Designing a nanobody against a Mesorhizobium PepSY domain-containing protein

The target, a PepSY domain-containing protein from an unclassified Mesorhizobium, has this sequence: MNDNEADERVAFALGITVEELAELDWDITDNSSDDGLLYSYIVTVQPDGPPHIVDKIDGLDPATLSVHIDANVFDEPDGPEEE

The starting nanobody is: DVQLVESGGGLVQAGGSLRVSCAASGRTSSLMIMGWFRQAPGKEREFVAAIMTIIDSTYYADSVKGRFTISRDSAKNTVYLQMNSLKPEDTAVYYCAADPRYSRRLYRLPTNYQYWGQGTQVTVSS

Modelled complex:
């Protein structure tokens, strides 16, 4: 069983495949208000990543090598029941 | 500020099982990763397992894959390490760690983690 569901969700949000994401070194943090309201997650890639993959990431800021992805990217779309 | 408190360590015979727990309190909502490191006498602290706090994506050191399982209870901000098929070489102080950043490159390094517990001793007798 693939234990990297986070990789699947992040790759989809970036518009690349899981195999392409596996070739990147990437970090993720939350982007929240001071009182804990989550606006987005910030994914940052390392500057020496393969250009043919990095170039596929829409919205990547060339100065920071970061992009915001939707706050719901890790939400379970079809959970069996709300708890 | 985040506090981590481990529990569940002890003495167990080789081949046995033990579960250790780590409870997080304080500003836990910003944490992205929690995990376990261990340190045997005379050795450096080494990575054991980690789990992302927002999704159950898990990571293991090769030496424990198939024997240890990390899991979490999001309602309690608690992470568990179920250790099965224990060996004497698993003897160590087990430390809980947490950080507000998940780094694919660095998550196995102790220096990447901002918050640490005081550790719990696990001793596996032969």
């Amino acid at each position: 069983m693939n234990d990297n569901e986070a990789d699947e969700r992040v790759a989809f949000a970036l518009g690349i495949t899981v195999e392409e994401l596996a070739e990147l070194d990437w970090d993720i943090t939350d982007n929240s208000s001071d009182d804990g309201l989550l606006y987005s997650y910030i994914v940052t890639v390392q500057p020496d990543g393969p250009p043919h993959i990095v170039d596929k990431i829409d919205g990547l800021d060339p100065a920071t090598l970061s992009v915001h992805i939707d706050a719901n990217v890790f939400d379970e779309p079809d959970g069996p029941e709300e708890e | 500020d985040v506090q981590l408190v481990e529990s569940g360590g002890g003495l167990v015979q080789a081949g046995g099982s033990l579960r250790v727990s780590c409870a997080a309190s304080g500003r836990t909502s910003s944490l992205m990763i929690m995990g376990w490191f261990r340190q045997a006498p005379g050795k450096e602290r080494e990575f054991v397992a980690a789990i992302m706090t927002i999704i159950d994506s898990t990571y293991y050191a090769d030496s424990v894959k198939g024997r240890f399982t990390i899991s979490r209870d999001s309602a309690k901000n608690t992470v568990y390490l179920q250790m099965n098929s224990l060996k004497p070489e698993d003897t160590a102080v087990y430390y809980c760690a947490a950080d507000p950043r998940y780094s694919r490159r660095l998550y196995r390094l102790p220096t990447n983690y901002q918050y640490w517990g005081q550790g719990t001793q696990v001793t596996v007798s032969s």

The site on the target spans helical residues such as Glu5, Ala6 and Arg9, a strand from Trp26 to Asp30, and nearby Asp25, Tyr41 and Phe74. The binder's CDR2 lies against the helix and its CDR3 along the strand. Numbering is sequential along each chain, not an antibody scheme. All structures and binding effects here are computed and would need experimental confirmation.

In the first step, how does phenylalanine in place of the binder's Tyr102 stack up against the start on predicted binding? The tyrosine rests on the target's Trp26 and Ile28, with a backbone hydrogen bond to Ile28. The variant comes out ahead and becomes the running best. Phenylalanine keeps these contacts, so this greasy patch may simply suit a ring without a hydroxyl.

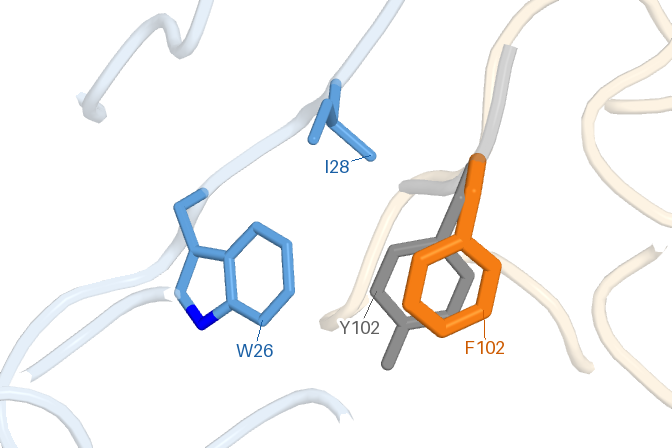
Phenylalanine (orange) in place of Tyr102 (gray), with the target's Trp26 and Ile28 (blue). Each close-up shows one of several predicted models, with close polar atoms joined by dashes; the text follows the consensus of the predictions, so the two can differ.

Would tyrosine in place of Asp56, proline in place of Ser57 and leucine in place of Phe102 make predicted binding worse or better? Asp56 meets the target's Met1, Ser57 grazes Asn2, Glu5 and Ala6, and Phe102 lies on Trp26 and Ile28. Far worse. No reliable bound arrangement emerges. Proline might distort CDR2, or leucine might cover the strand poorly, but the causes cannot be separated.

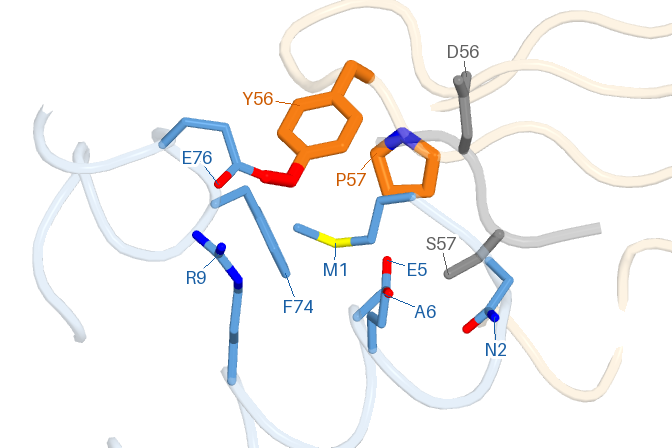
Tyrosine in place of Asp56 and proline in place of Ser57, near the target's Met1, Asn2, Glu5 and Ala6.

Can you tell whether phenylalanine in place of Met52, glutamate in place of Pro100 and tyrosine in place of Phe102 leave predicted binding better or worse? Met52 touches the target's Ala6, Pro100 brushes Ile28 and Thr29, and Phe102 covers Trp26 and Ile28. Far worse. Phe52 adds Ile28 and Phe74, and the other contacts persist. Undoing the first edit probably costs something, and the acidic target may repel glutamate.

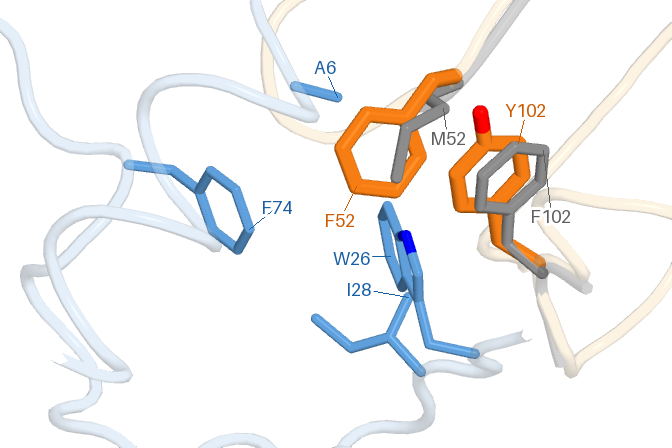
Phenylalanine in place of Met52 and tyrosine in place of Phe102, with the target's Ala6, Trp26, Ile28 and Phe74.

How does methionine in place of Ile55, which nestles against the target's Glu5, Ala6, Arg9 and Phe74, compare with the running best? It is predicted to fall behind. Methionine reaches the same residues, so the contacts offer no explanation, though its flexible chain may cost more to hold still.

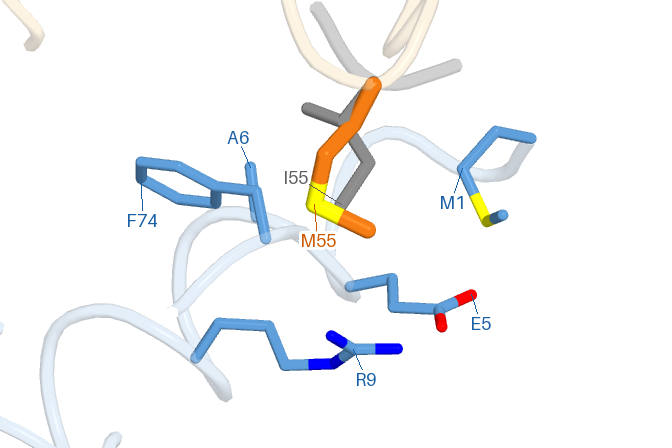
Methionine in place of Ile55, with the target's Glu5, Ala6, Arg9 and Phe74.

Hypothetically, would alanine in place of Ser57, which skims the target's Asn2, Glu5 and Ala6, weaken or strengthen binding? The prediction is weaker. Alanine only brushes Asp3 and Ala6. Serine's hydroxyl may be useful beside this polar stretch, at least with the loop as it stands.

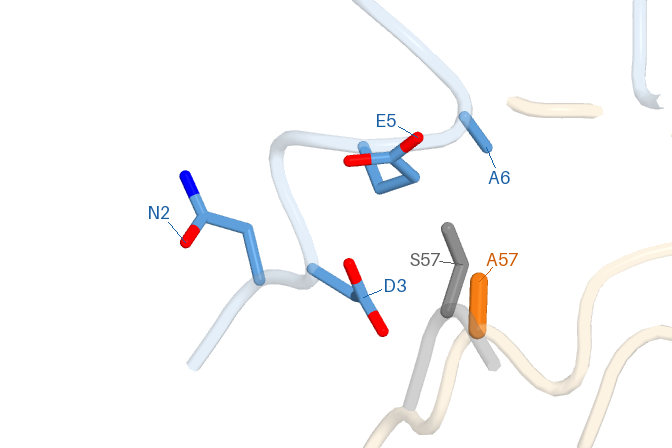
Alanine in place of Ser57, near the target's Asn2, Asp3, Glu5 and Ala6.

Do phenylalanine in place of Met52 and methionine in place of Ile55 leave predicted binding better or worse? Both old residues touch the target's Ala6, and Ile55 also meets Glu5, Arg9 and Phe74. Neither; it looks about equal. Phe52 gains Ile28 and Phe74 and Met55 keeps its partners, while the binder's Phe102 slips off Trp26. The added ring may offset methionine's cost.

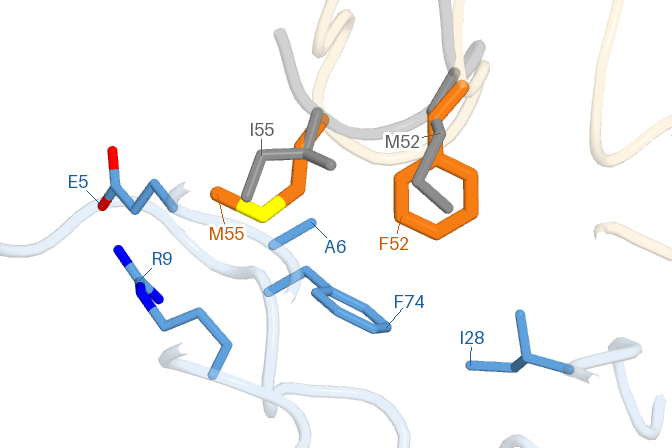
Phenylalanine in place of Met52 and methionine in place of Ile55, with the target's Glu5, Ala6, Arg9, Ile28 and Phe74.

How does phenylalanine in place of Met52 alone stack up, given that methionine leans only on the target's Ala6? Predicted binding is roughly level, so the edit is not kept. The ring again reaches Ile28 and Phe74, showing that extra contact need not bring a gain.

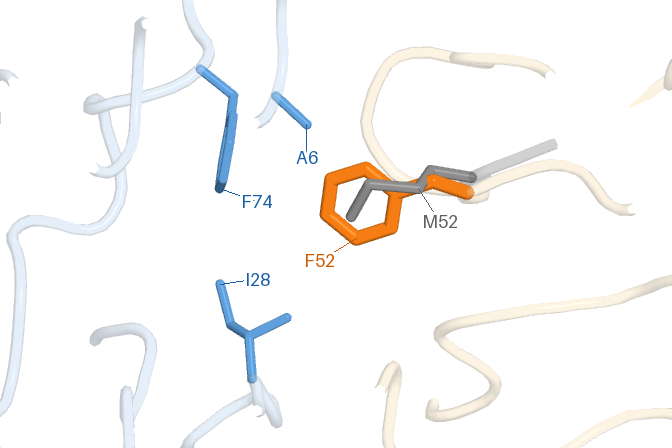
Phenylalanine in place of Met52, with the target's Ala6, Ile28 and Phe74.

Would isoleucine in place of Thr58 and threonine in place of Tyr59 hurt or help? Thr58 lightly touches the target's first three residues, and Tyr59 its Asp3 and Ala6. They are predicted to hurt badly. Only the faint Ala6 contact disappears, too little to explain the drop. These residues may instead support the shape of CDR2.

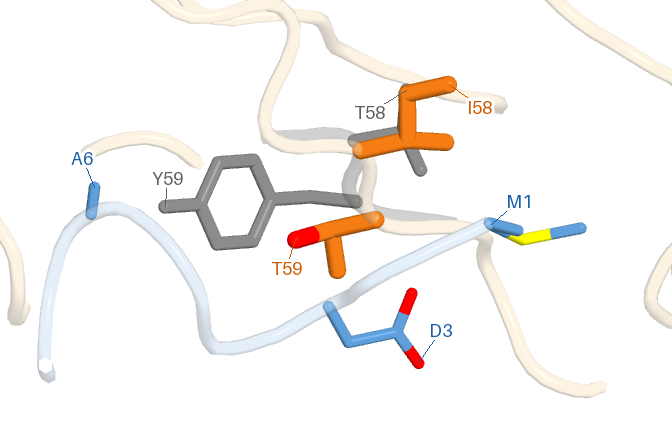
Isoleucine in place of Thr58 and threonine in place of Tyr59, near the target's Met1, Asp3 and Ala6.

Is predicted binding better or worse with proline in place of Ile54 and alanine in place of Ser57? Ile54 sits on the target's Tyr41 and Phe74, while Ser57 grazes Asn2, Glu5 and Ala6. Better, and both edits join the running best. Pro54 keeps both aromatic partners, Ala57 brushes Ala6, and the binder's Met52 now reaches Phe74. Since alanine alone did worse, proline may be settling the loop into a favorable shape, although it is never tested alone.

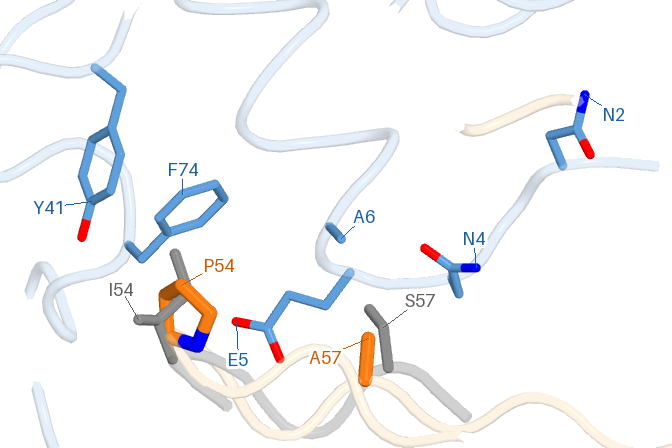
Proline in place of Ile54 and alanine in place of Ser57, with the target's Ala6, Tyr41 and Phe74.

Where do aspartate in place of Ser30 and tryptophan in place of Tyr59 stand against the running best? The old residues make only glancing contact, with the target's Asp30 and Ala6 respectively. They fall behind on predicted binding. Tryptophan lies against Asp3, but the new aspartate sits close to the target's Asp30, and repulsion between them plausibly contributes.

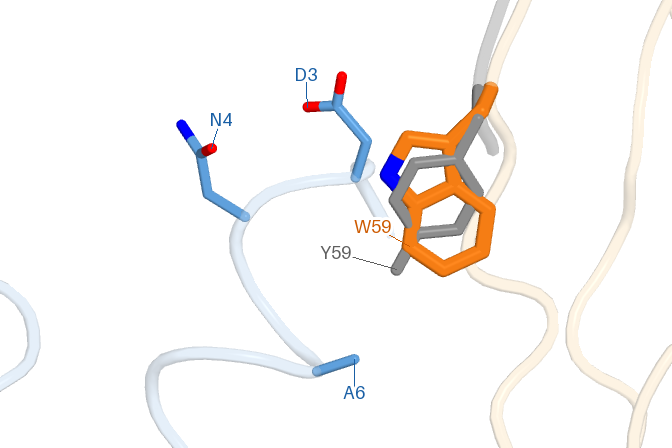
Tryptophan in place of Tyr59, with the target's Asp3, Asn4 and Ala6.

Would threonine in place of Ser29 and lysines in place of Arg101 and Arg104 make predicted binding worse or better? Ser29 skims the target's Asp30. Arg101 lies on Asp27 and Thr29, forming a salt bridge with Asp27, while Arg104 presses on and pairs with Asp7, and holds Trp26 through packing and a backbone hydrogen bond. Worse. Thr29 changes little, Lys101 loses its salt bridge, and Lys104 keeps its bonds but no longer packs against Asp7. Arginine's broad, flat tip may fit these carboxylates better.

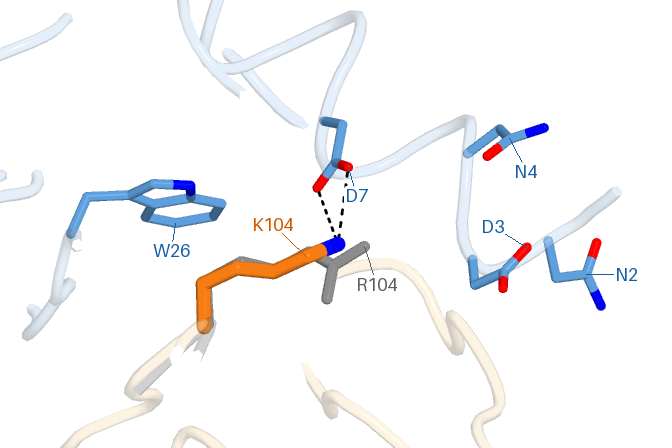
Lysine in place of Arg104, with the target's Asp7 and Trp26.

Does glycine in place of Ser30, which just reaches the target's Asp30, leave binding better or worse than the running best? Neither; the predictions look about equal, and serine stays. Glycine makes the same marginal contact, suggesting that the serine side chain contributes little.

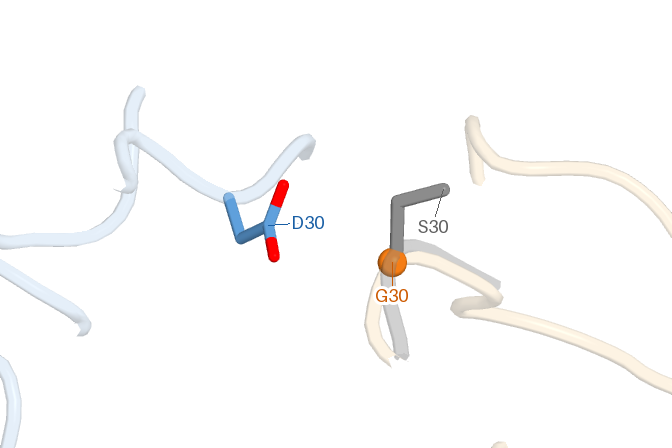
Glycine in place of Ser30, beside the target's Asp30.

How do glycine in place of Ser30, phenylalanine in place of Met52 and arginine in place of Pro100 stack up together? Ser30 grazes the target's Asp30, Met52 rests on Ala6 and Phe74, and Pro100 brushes Ile28 and Thr29. They are predicted to come out ahead, and all three carry forward. Phe52 adds Ile28, while the other two remain peripheral. The first two edits were neutral singly, so arginine's attraction to an acidic target may matter, or the combination may.

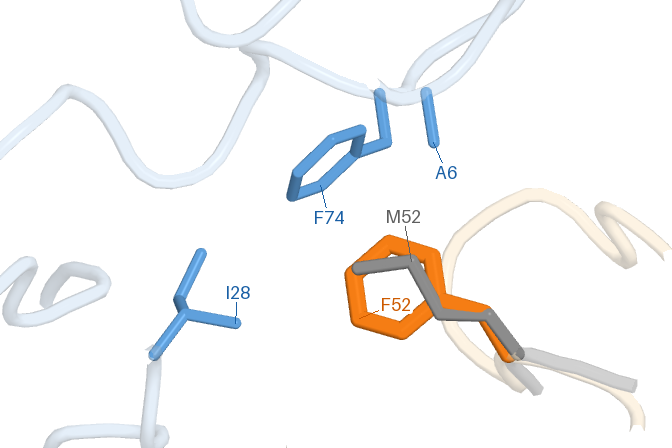
Phenylalanine in place of Met52, shown with the target's Ala6, Ile28 and Phe74.

Hypothetically, would valine in place of Ala57, which only skims the target's Ala6, make binding worse or better? Neither, by prediction, so alanine stays. Valine meets Asp3, but the binder's Pro54 loses Tyr41 and its Ile55 loses Arg9. The extra bulk seems to trade one contact for others.

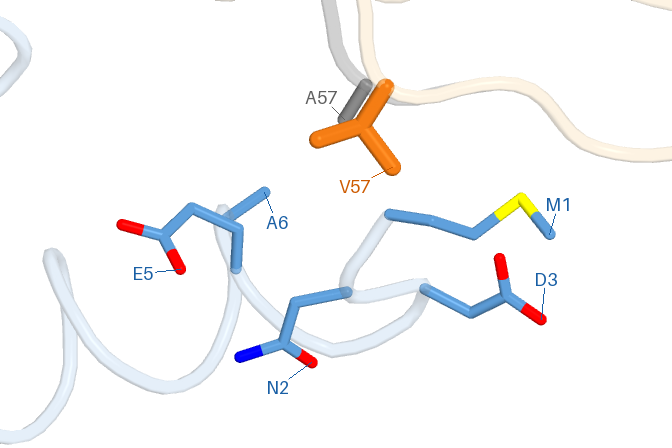
Valine in place of Ala57, near the target's Asp3 and Ala6.

Do tyrosines in place of Ser29 and Arg100, with valine in place of Arg105, leave predicted binding better or worse? Ser29 has no stable partner, Arg100 brushes the target's Ile28 and Thr29, and Arg105 forms a salt bridge with Asp25. It looks about equal, and nothing is kept. Tyr29 hydrogen-bonds to the Asp34 backbone and lies on Asp35 and Gly36, while Tyr100 stays peripheral. Val105 touches Asp25 without the bridge, and the binder's Phe102 loses Trp26. Gains and losses may cancel.

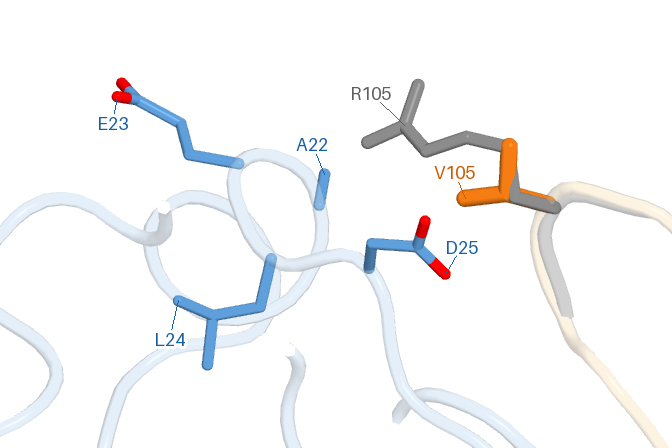
Valine in place of Arg105, with the target's Leu24 and Asp25.

How do histidine in place of Gly30, isoleucine in place of Phe52 and valine in place of Arg104 compare with the running best? Gly30 grazes the target's Asp30, Phe52 covers Ala6, Ile28 and Phe74, and Arg104 grips Asp7 and Trp26. They are predicted to fall far behind, with no dependable binding geometry. Losing the Asp7 salt bridge is a plausible cause, though no edit is isolated.

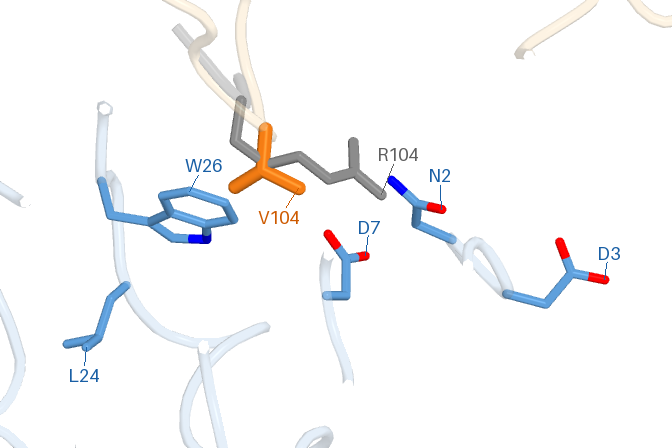
Valine in place of Arg104, with the target's Asp7 and Trp26.

The overall best carries Gly30, Phe52, Pro54, Ala57, Arg100 and Phe102. It has a confidently modelled interface and is predicted to bind far better than the start: DVQLVESGGGLVQAGGSLRVSCAASGRTSGLMIMGWFRQAPGKEREFVAAIFTPIDATYYADSVKGRFTISRDSAKNTVYLQMNSLKPEDTAVYYCAADRRFSRRLYRLPTNYQYWGQGTQVTVSS

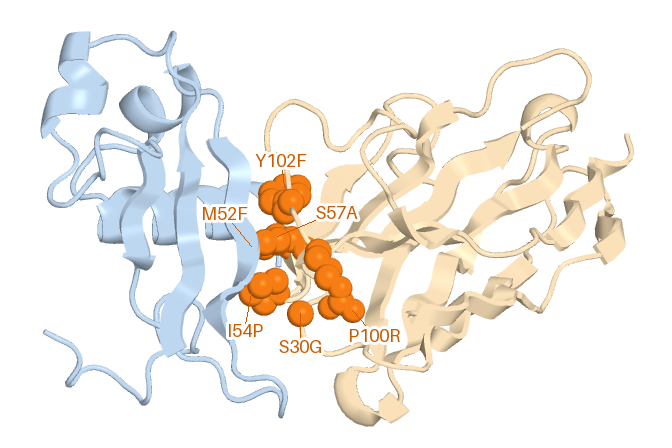
The final complex, with the target pale blue, the binder pale orange and side chains differing from the start as orange spheres.

For this target, the predictions favor a hydrophobic core edged with positive charge. The binder's Met32, Phe52, Pro54 and Ile55 together cover the target's Ala6, Ile28, Tyr41 and Phe74, with isoleucine preferred to methionine at binder position 55. Position 102 favors phenylalanine over tyrosine, lying on the target's Trp26 and Ile28. Backbone hydrogen bonds from the binder's Phe102 and Arg104 anchor CDR3 to that strand.

Around this core, the binder's Arg101, Arg104 and Arg105 pair with the target's Asp27, Asp7 and Asp25 respectively, though Arg105 appears replaceable alongside other edits. On the evidence of combined edits, the predictions discourage acidic residues at binder positions 30 and 100, replacing Arg101 or Arg104, and disturbing Thr58 and Tyr59.